Reshaping a minibinder against a bacterial integrase

The surface covered by this binder was a stretch of helix and the loop after it, on a site-specific integrase from Bacillales. Methionines sat there among lysines, arginines and acidic residues. The 68-residue minibinder faced this patch with its second and third helices.

The target sequence, possibly a single domain of the protein: MIFKHAIRQDLIKTNPTYGFVMPKKHVTVEDIEEDEVKGKFLELNELKTFLRITKEQGLYLDYLCFATLAYTGMRLGEMLALKWTDLDLTKKTIRITKTYYNPNNKGTGYQLLTPKTKKSIRTIMIDDGLVALFKVHKREQMELKMKQRLIYEDQDFIFAENIGHPRVMKQVVLRLQRLMKHSDVDKHITPHSFRHTHTSLLIEAGAGVKEIQERLGHSDINTTMNIYAHMTKNIEEKTSHKFSELTKGLL

The starting binder: DDDDIEDLSLEELDRRMELAHRLYRRAMRLAEEAGGSEELIDAIFEHSERYARRLRKEMKKKKAEERQ

Structure prediction before any mutation:
């Protein structure tokens, strides 16, 4: 892992990346940064276990919430702001244009904010599995609207609680903490960690940085690059092998 | 046949919604048991949703009138 041990011109005589790094005691800094990245997302097997436990033991909206975060990389506020008009189940797309703002964590005291930059506004594709989950949810939500008809305030939210208001962010955090306790994952996982998890899986699938940034809304470039660095051992071997296969027999 | 829901009281609208809920559940169960296509299930949903939306809109209107 030559590139992981970044070599400075002052400390090690030859490495083309030397000179772009922190002061010489950053060997400790590199160890700290790698530990931070390692603790910020779920590996694929951890995600599989968490989603299974969430499906088996979750309350209303839990499975849909965390499956959506993991499969889209959306920010939590972006997801909670989603309305059915933002979702096209035929084209399998989500249009992301708004974010949920509720500093007081009240069920009725929220606002929907438009991002300041156009780069956060985006349309993403979703897979058939997530489409199926949304279809099931839409049918269940209609039944709930019929049952709670006297008090339900229908504002078209996908992630609406029992009487039509969007799920409070603090509740999502509390539910995540409880479900993670049952998953035996020794990591501090937040709703934002699913966005990092989504990033790591896109990298494993071969997505480039530009494609990841467009899907995520053009933020977290440093986090994306740190996740790339954490995963470079596998990528380096695969890249060399792909070049060799592509150029086989030329020489 | 349901065009006259505007004349119904809130109690009558509530009874209509309860019936719509039971019919929706039954229609969905029967469609699934018969191996119904996704198109059939979507059609049942769309019909029921339009009717339920009309009922809820009228119920909201009647609730607002009762407050004043």
């Amino acid at each position: 892992m030559i590139f992981k041990h970044a070599i400075r011109q002052d400390l090690i005589k030859t490495n083309p990346t030397y000179g772009f790094v922190m002061p010489k005691k950053h060997v400790t800094v590199e160890d700290i940064e790698e530990d931070e990245v390692k603790g910020k997302f779920l590996e694929l097997n951890e995600l599989k276990t968490f989603l299974r436990i969430t499906k088996e033991q979750g309350l209303y909206l839990d499975y849909l919430c965390f499956a959506t975060l993991a499969y889209t990389g959306m920010r939590l506020g972006e997801m909670l702001a989603l309305k059915w008009t933002d979702l096209d189940l035929t084209k399998k797309t989500i249009r992301i244009t708004k974010t949920y703002y509720n500093p007081n964590n009240k069920g009725t005291g929220y606002q929907l904010l438009t991002p300041k930059t156009k780069k956060s506004i985006r349309t993403i594709m979703i897979d058939d599995g997530l489409v199926a989950l949304f279809k099931v949810h839409k049918r269940e939500q209609m039944e709930l609207k019929m049952k709670q008809r006297l008090i339900y305030e229908d504002q078209d939210f996908i992630f609406a609680e029992n009487i039509g208001h969007p799920r409070v962010m603090k509740q999502v955090v509390l539910r995540l903490q409880r479900l993670m306790k049952h998953s035996d994952v020794d990591k501090h996982i937040t709703p934002h960690s699913f966005r990092h998890t989504h990033t790591s899986l896109l990298i494993e699938a071969g997505a480039g940085v530009k494609e990841i940034q467009e899907r995520l809304g053009h933020s977290d470039i440093n986090t994306t690059m740190n996740i790339y660095a954490h995963m470079t051992k596998n990528i380096e071997e695969k890249t060399s092998h792909k070049f060799s296969e592509l150029t086989k027999g030329l020489l | 046949d349901d065009d006259d829901i505007e004349d119904l009281s809130l109690e009558e609208l509530d009874r209509r919604m309860e019936l719509a809920h039971r019919l929706y559940r039954r229609a969905m169960r029967l469609a699934e048991e018969a191996g119904g296509s996704e198109e059939l299930i979507d059609a049942i949903f769309e019909h029921s949703e339009r009717y339920a939306r009309r009922l809820r809109k009228e119920m909201k209107k009647k609730k607002a009138e009762e407050r004043q």

Every structure and every verdict on binding here came from computation, not measurement.

The first step combined A20L and R25Y in the binder's second helix with R56H in its third. A20 had grazed target M146, R25 had formed a salt bridge with target E143, and R56 had bridged to target D154 while lying near the like charge of K145. The prediction marked the trio as affinity-reducing. L20 rested against M146, and H56 met target R149 and the backbone of Y152, but Y25 found no steady partner. Losing the salt bridges may have outweighed the gains.

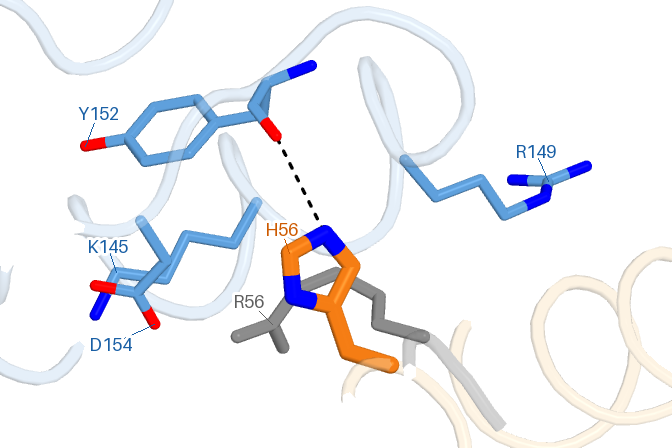
R56H beside target K145, R149, Y152 and D154, with the old side chain gray, the new one orange and target residues blue. Each close-up shows one of several predicted models, with close polar atoms joined by dashes; the text counts only contacts that most of the models share.

Back on the starting design, the binder was altered by E49L, replacing a third-helix glutamate that lay against target M142. Its predicted grip tightened, and this became the best design so far. L49 touched the same methionine, and a nonpolar leucine probably suited that neighbor better than a charged carboxylate had.

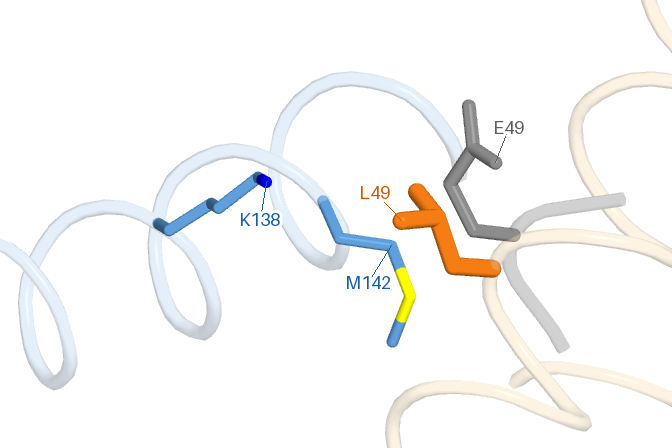
E49L with target K138 and M142.

Next, Y24F removed the hydroxyl from a second-helix tyrosine that leaned on target M142 and E143. The modelled hold loosened sharply, and the replacement was dropped. The binder could no longer be placed with confidence. Y24 had hydrogen-bonded to the backbone of target R139 in the starting design, but that bond was not evident after E49L, so the contacts did not explain so large a loss.

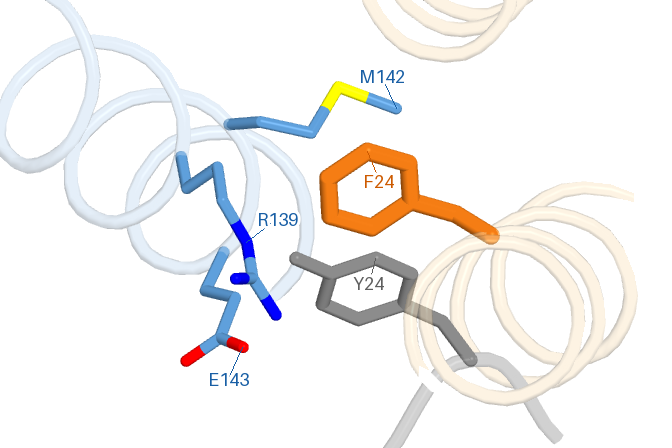
Y24F with target R139, M142 and E143.

A52S added a hydroxyl to a third-helix alanine that sat against target M146. All told, this variant was predicted to bind more strongly, and S52 joined L49 in the best design so far. The serine kept the same contact and showed no new hydrogen bond to the target, leaving the reason for the gain unclear.

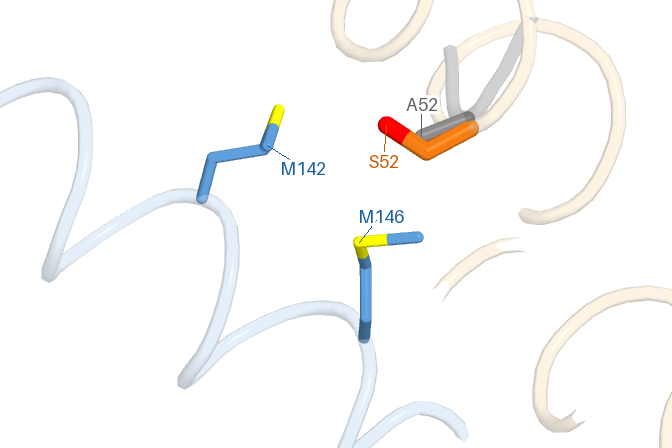
A52S with target M142 and M146.

The fifth step made H21N, Y24F and F45R together. H21 had hydrogen-bonded to target E143 and touched M146 and K147, Y24 had met M142 and E143, and F45, in the third helix, had covered target K138, R139 and M142. The set was computed to be strongly affinity-reducing and was discarded. No reliable binding arrangement emerged. Y24F had already been damaging alone, and an arginine facing positive K138 and R139 may have added to the harm.

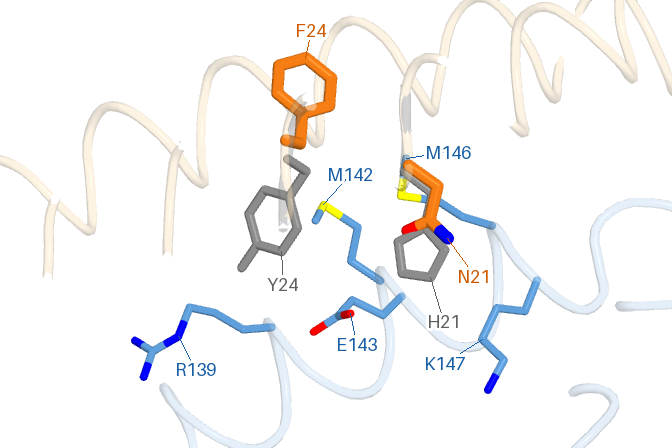
H21N and Y24F laid onto the earlier design's pose, with target R139, M142, E143, M146 and K147.

The binder was then altered by M59I, where its third helix pressed on R149 and L150 in the target's loop. Its predicted grip loosened greatly, so M59 stayed. The modelled complex was too uncertain to read contacts from. Isoleucine is also nonpolar, but it is shorter and branches near the backbone, so it may have lacked the reach and flexibility of methionine.

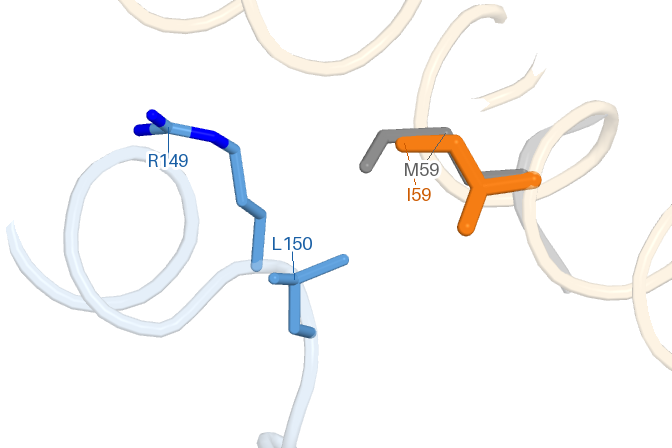
M59I laid onto the earlier design's pose, with target R149 and L150.

L10V, M17N and A20I all fell in the second helix. M17 had nestled against target M146 and R149, while L10 had only brushed L150, and A20 M146. With these replacements the expected hold became far weaker, and none was kept. The binder had no dependable placement. Trading a well-packed methionine for a short polar residue was a plausible cause, though it was not tested alone.

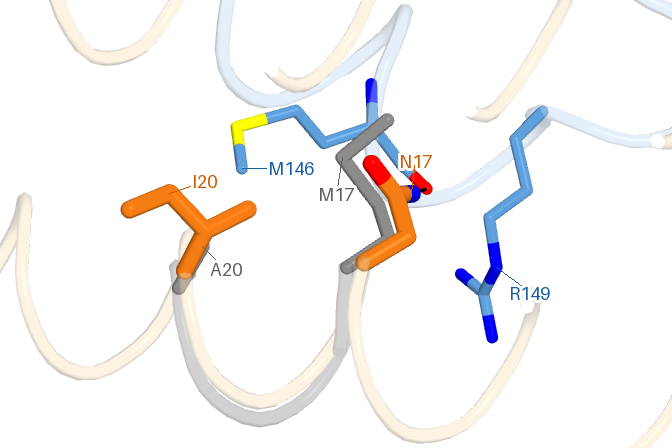
M17N and A20I with target M146 and R149.

The following step repeated L10V, near target L150, with M17D and L49E, putting acids where the binder had contacted target M146, R149 and M142. Overall, the variant was predicted to bind far more weakly and was set aside. It gave no trustworthy complex. L49E undid an earlier gain, and both acids probably sat poorly against methionines, even with positive R149 nearby.

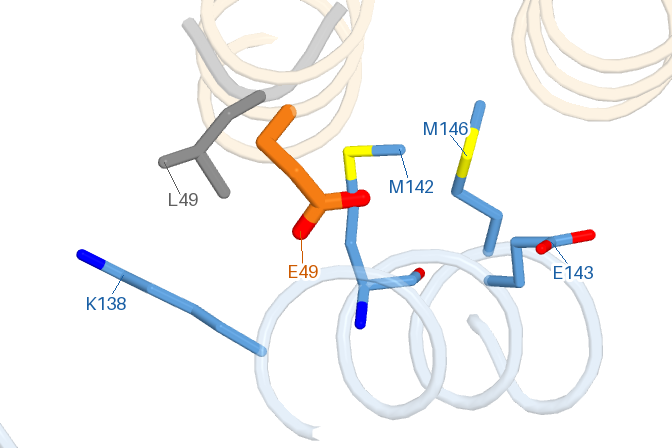
L49E laid onto the earlier design's pose, with target K138, M142, E143 and M146.

Then came A20G, M28F and F45Q. In the second helix, A20 had skimmed target M146 and M28 had skimmed R139, while F45 had spread across K138, R139 and M142. The computed verdict was strongly affinity-reducing, leaving the best design so far unchanged. Where the binder sat became uncertain. Glutamine lacks phenylalanine's broad nonpolar face and glycine tends to destabilize helices, so either could have contributed, as could the new ring at position 28.

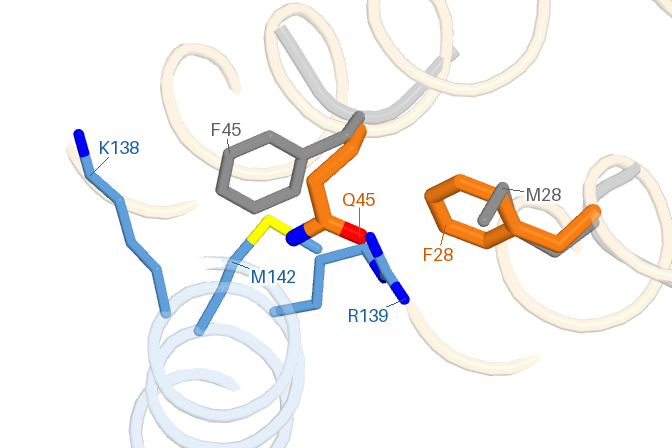
F45Q and M28F laid onto the earlier design's pose, with target K138, R139 and M142.

In the tenth step the binder was altered by H21L, R53Q and R56Y. H21 had lain against target E143, M146 and K147, R53 in the third helix had lacked a steady partner, and R56 had paired with target D154 while crowding positive K145. The predicted grip tightened, and all three replacements were carried forward.

L21 lost the hydrogen bond to E143 but kept the histidine's packing, and Q53 just reached K145. Y56 settled against target K145, Y152 and D154, hydrogen-bonding to the backbone of the latter two, and binder K60 gained a salt bridge with target E153. A closer fit to the loop and less charge repulsion probably helped, but no single replacement could be credited.

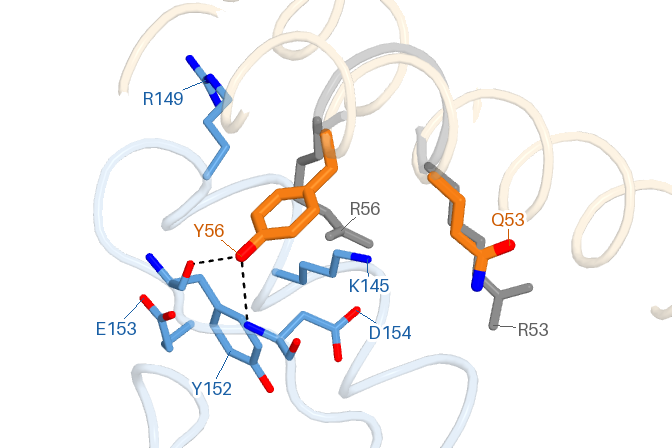
R56Y and R53Q with target K145, R149, Y152, E153 and D154.

I41V trimmed a third-helix side chain that only grazed target R139. With it, the modelled hold was about the same, and I41 was retained. Valine grazed R139 too, which suggested that the missing methyl group had contributed little.

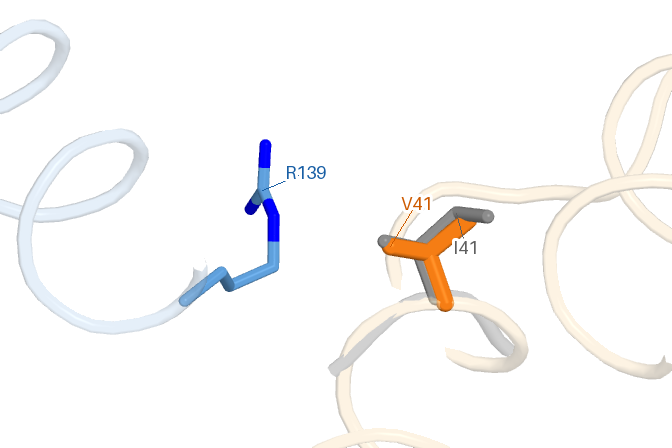
I41V with target R139.

A20V, L21R and Q53W came next. L21 had been seated against target E143, M146 and K147, whereas A20 and Q53 had made only glancing contact with M146 and K145, respectively. Taken together, the changes were predicted to weaken binding greatly, and they were rejected. V20 still skimmed M146, and W53 rested on target D154. R21 kept M146 and K147 but lost E143 and came close to target R149, so repulsion between the arginines was one likely cost.

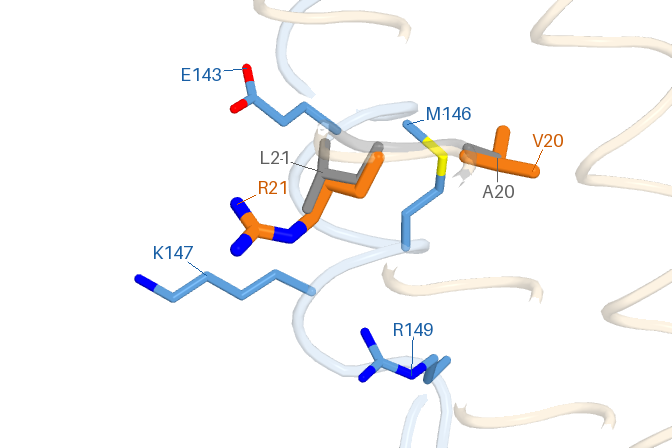
L21R and A20V with target E143, M146, K147 and R149.

F45M, L49F and Y56I reworked the third helix. F45 had covered target K138, R139 and M142, L49 had shared M142, and Y56 had engaged K145, Y152 and D154. The prediction classed the combination as strongly affinity-reducing, and it went no further. M45 and F49 kept their predecessors' partners, but I56 touched only target R149. The tyrosine's hydrogen bonds vanished, as did binder K60's bridge to E153 and binder K63's bond to the L150 backbone. A weakened attachment to the loop seemed the likeliest explanation, although the replacements were not separated.

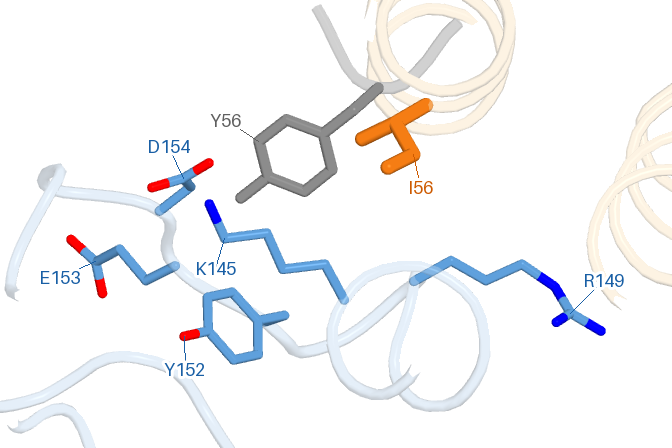
Y56I with target K145, R149, Y152, E153 and D154.

The same helix was then altered by S48D, M59Q and K63R. S48 had touched target M142, M59 had pressed on R149 and L150, and K63 had hydrogen-bonded to the L150 backbone. The binder's computed grip loosened greatly, and the set was dropped. Neither Q59 nor R63 held a steady contact, and D48 merely brushed target M146. The whole binder shifted, its E38 pairing with target R139 while its L21, Y24 and F45 each lost some packing. Releasing the loop and bringing a charge toward M142 may both have displaced it.

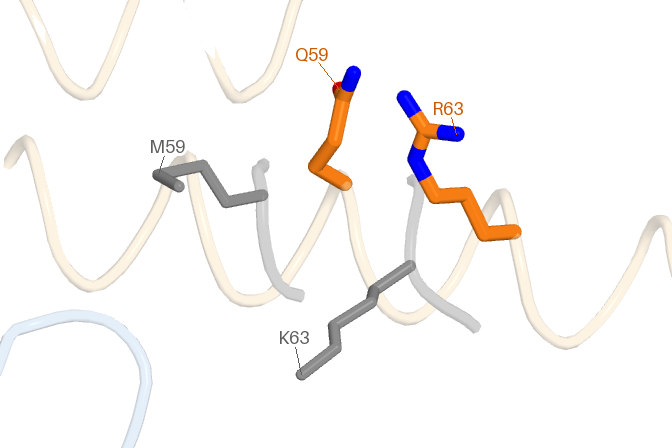
M59Q and K63R with the old binder laid onto the new pose, and no target residue close enough to draw.

Q53D put an acid where the binder had lightly touched target K145. The predicted hold was essentially unchanged, so Q53 stayed. D53 formed a salt bridge with K145 but also sat near the target's negative D154, and the attraction and repulsion may have cancelled.

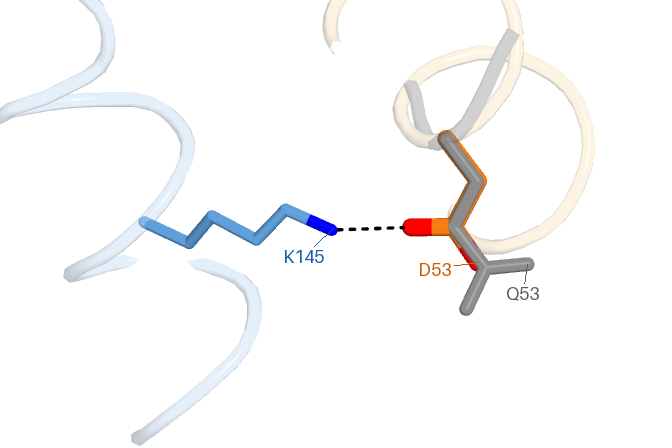
Q53D with target K145.

The best design overall carried H21L, E49L, A52S, R53Q and R56Y. Its interface was modelled with confidence, and it was predicted to bind far better than the start.

The final binder: DDDDIEDLSLEELDRRMELALRLYRRAMRLAEEAGGSEELIDAIFEHSLRYSQRLYKEMKKKKAEERQ

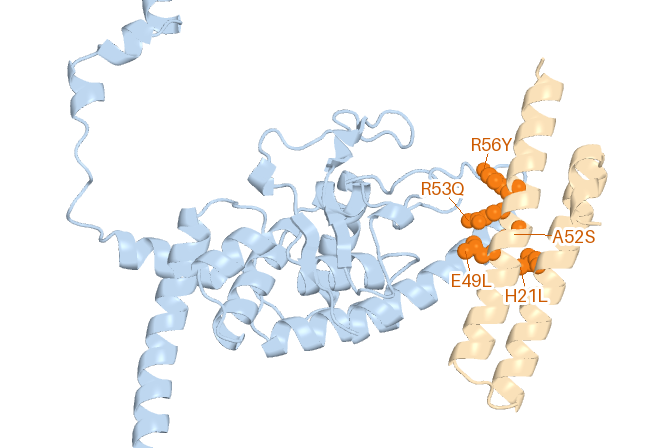
The final complex, with the target pale blue, the binder pale orange and the side chains that differ from the start as orange spheres.

The predictions favored a binder that covered target M142 and M146 with uncharged, mostly nonpolar side chains: M17, L21, Y24, F45 and L49, with small serines at 48 and 52. At the target's loop they favored a tyrosine at binder position 56 that could both pack and bond to backbone, a flexible methionine at 59, and lysines at 60 and 63. Complementary charges completed the interface, with binder D14 and E18 facing target R149 and binder R25 facing E143. Binder positions 41 and 53 each tolerated a modest replacement.

The clearest things to avoid for predicted binding were two seemingly mild replacements, phenylalanine at 24 and isoleucine at 59, along with glutamate at 49. Less certainly, since the evidence came from combined replacements, the predictions also disfavored new charges at 17, 21, 45 and 48, and the loss of the aromatic rings at 45 and 56.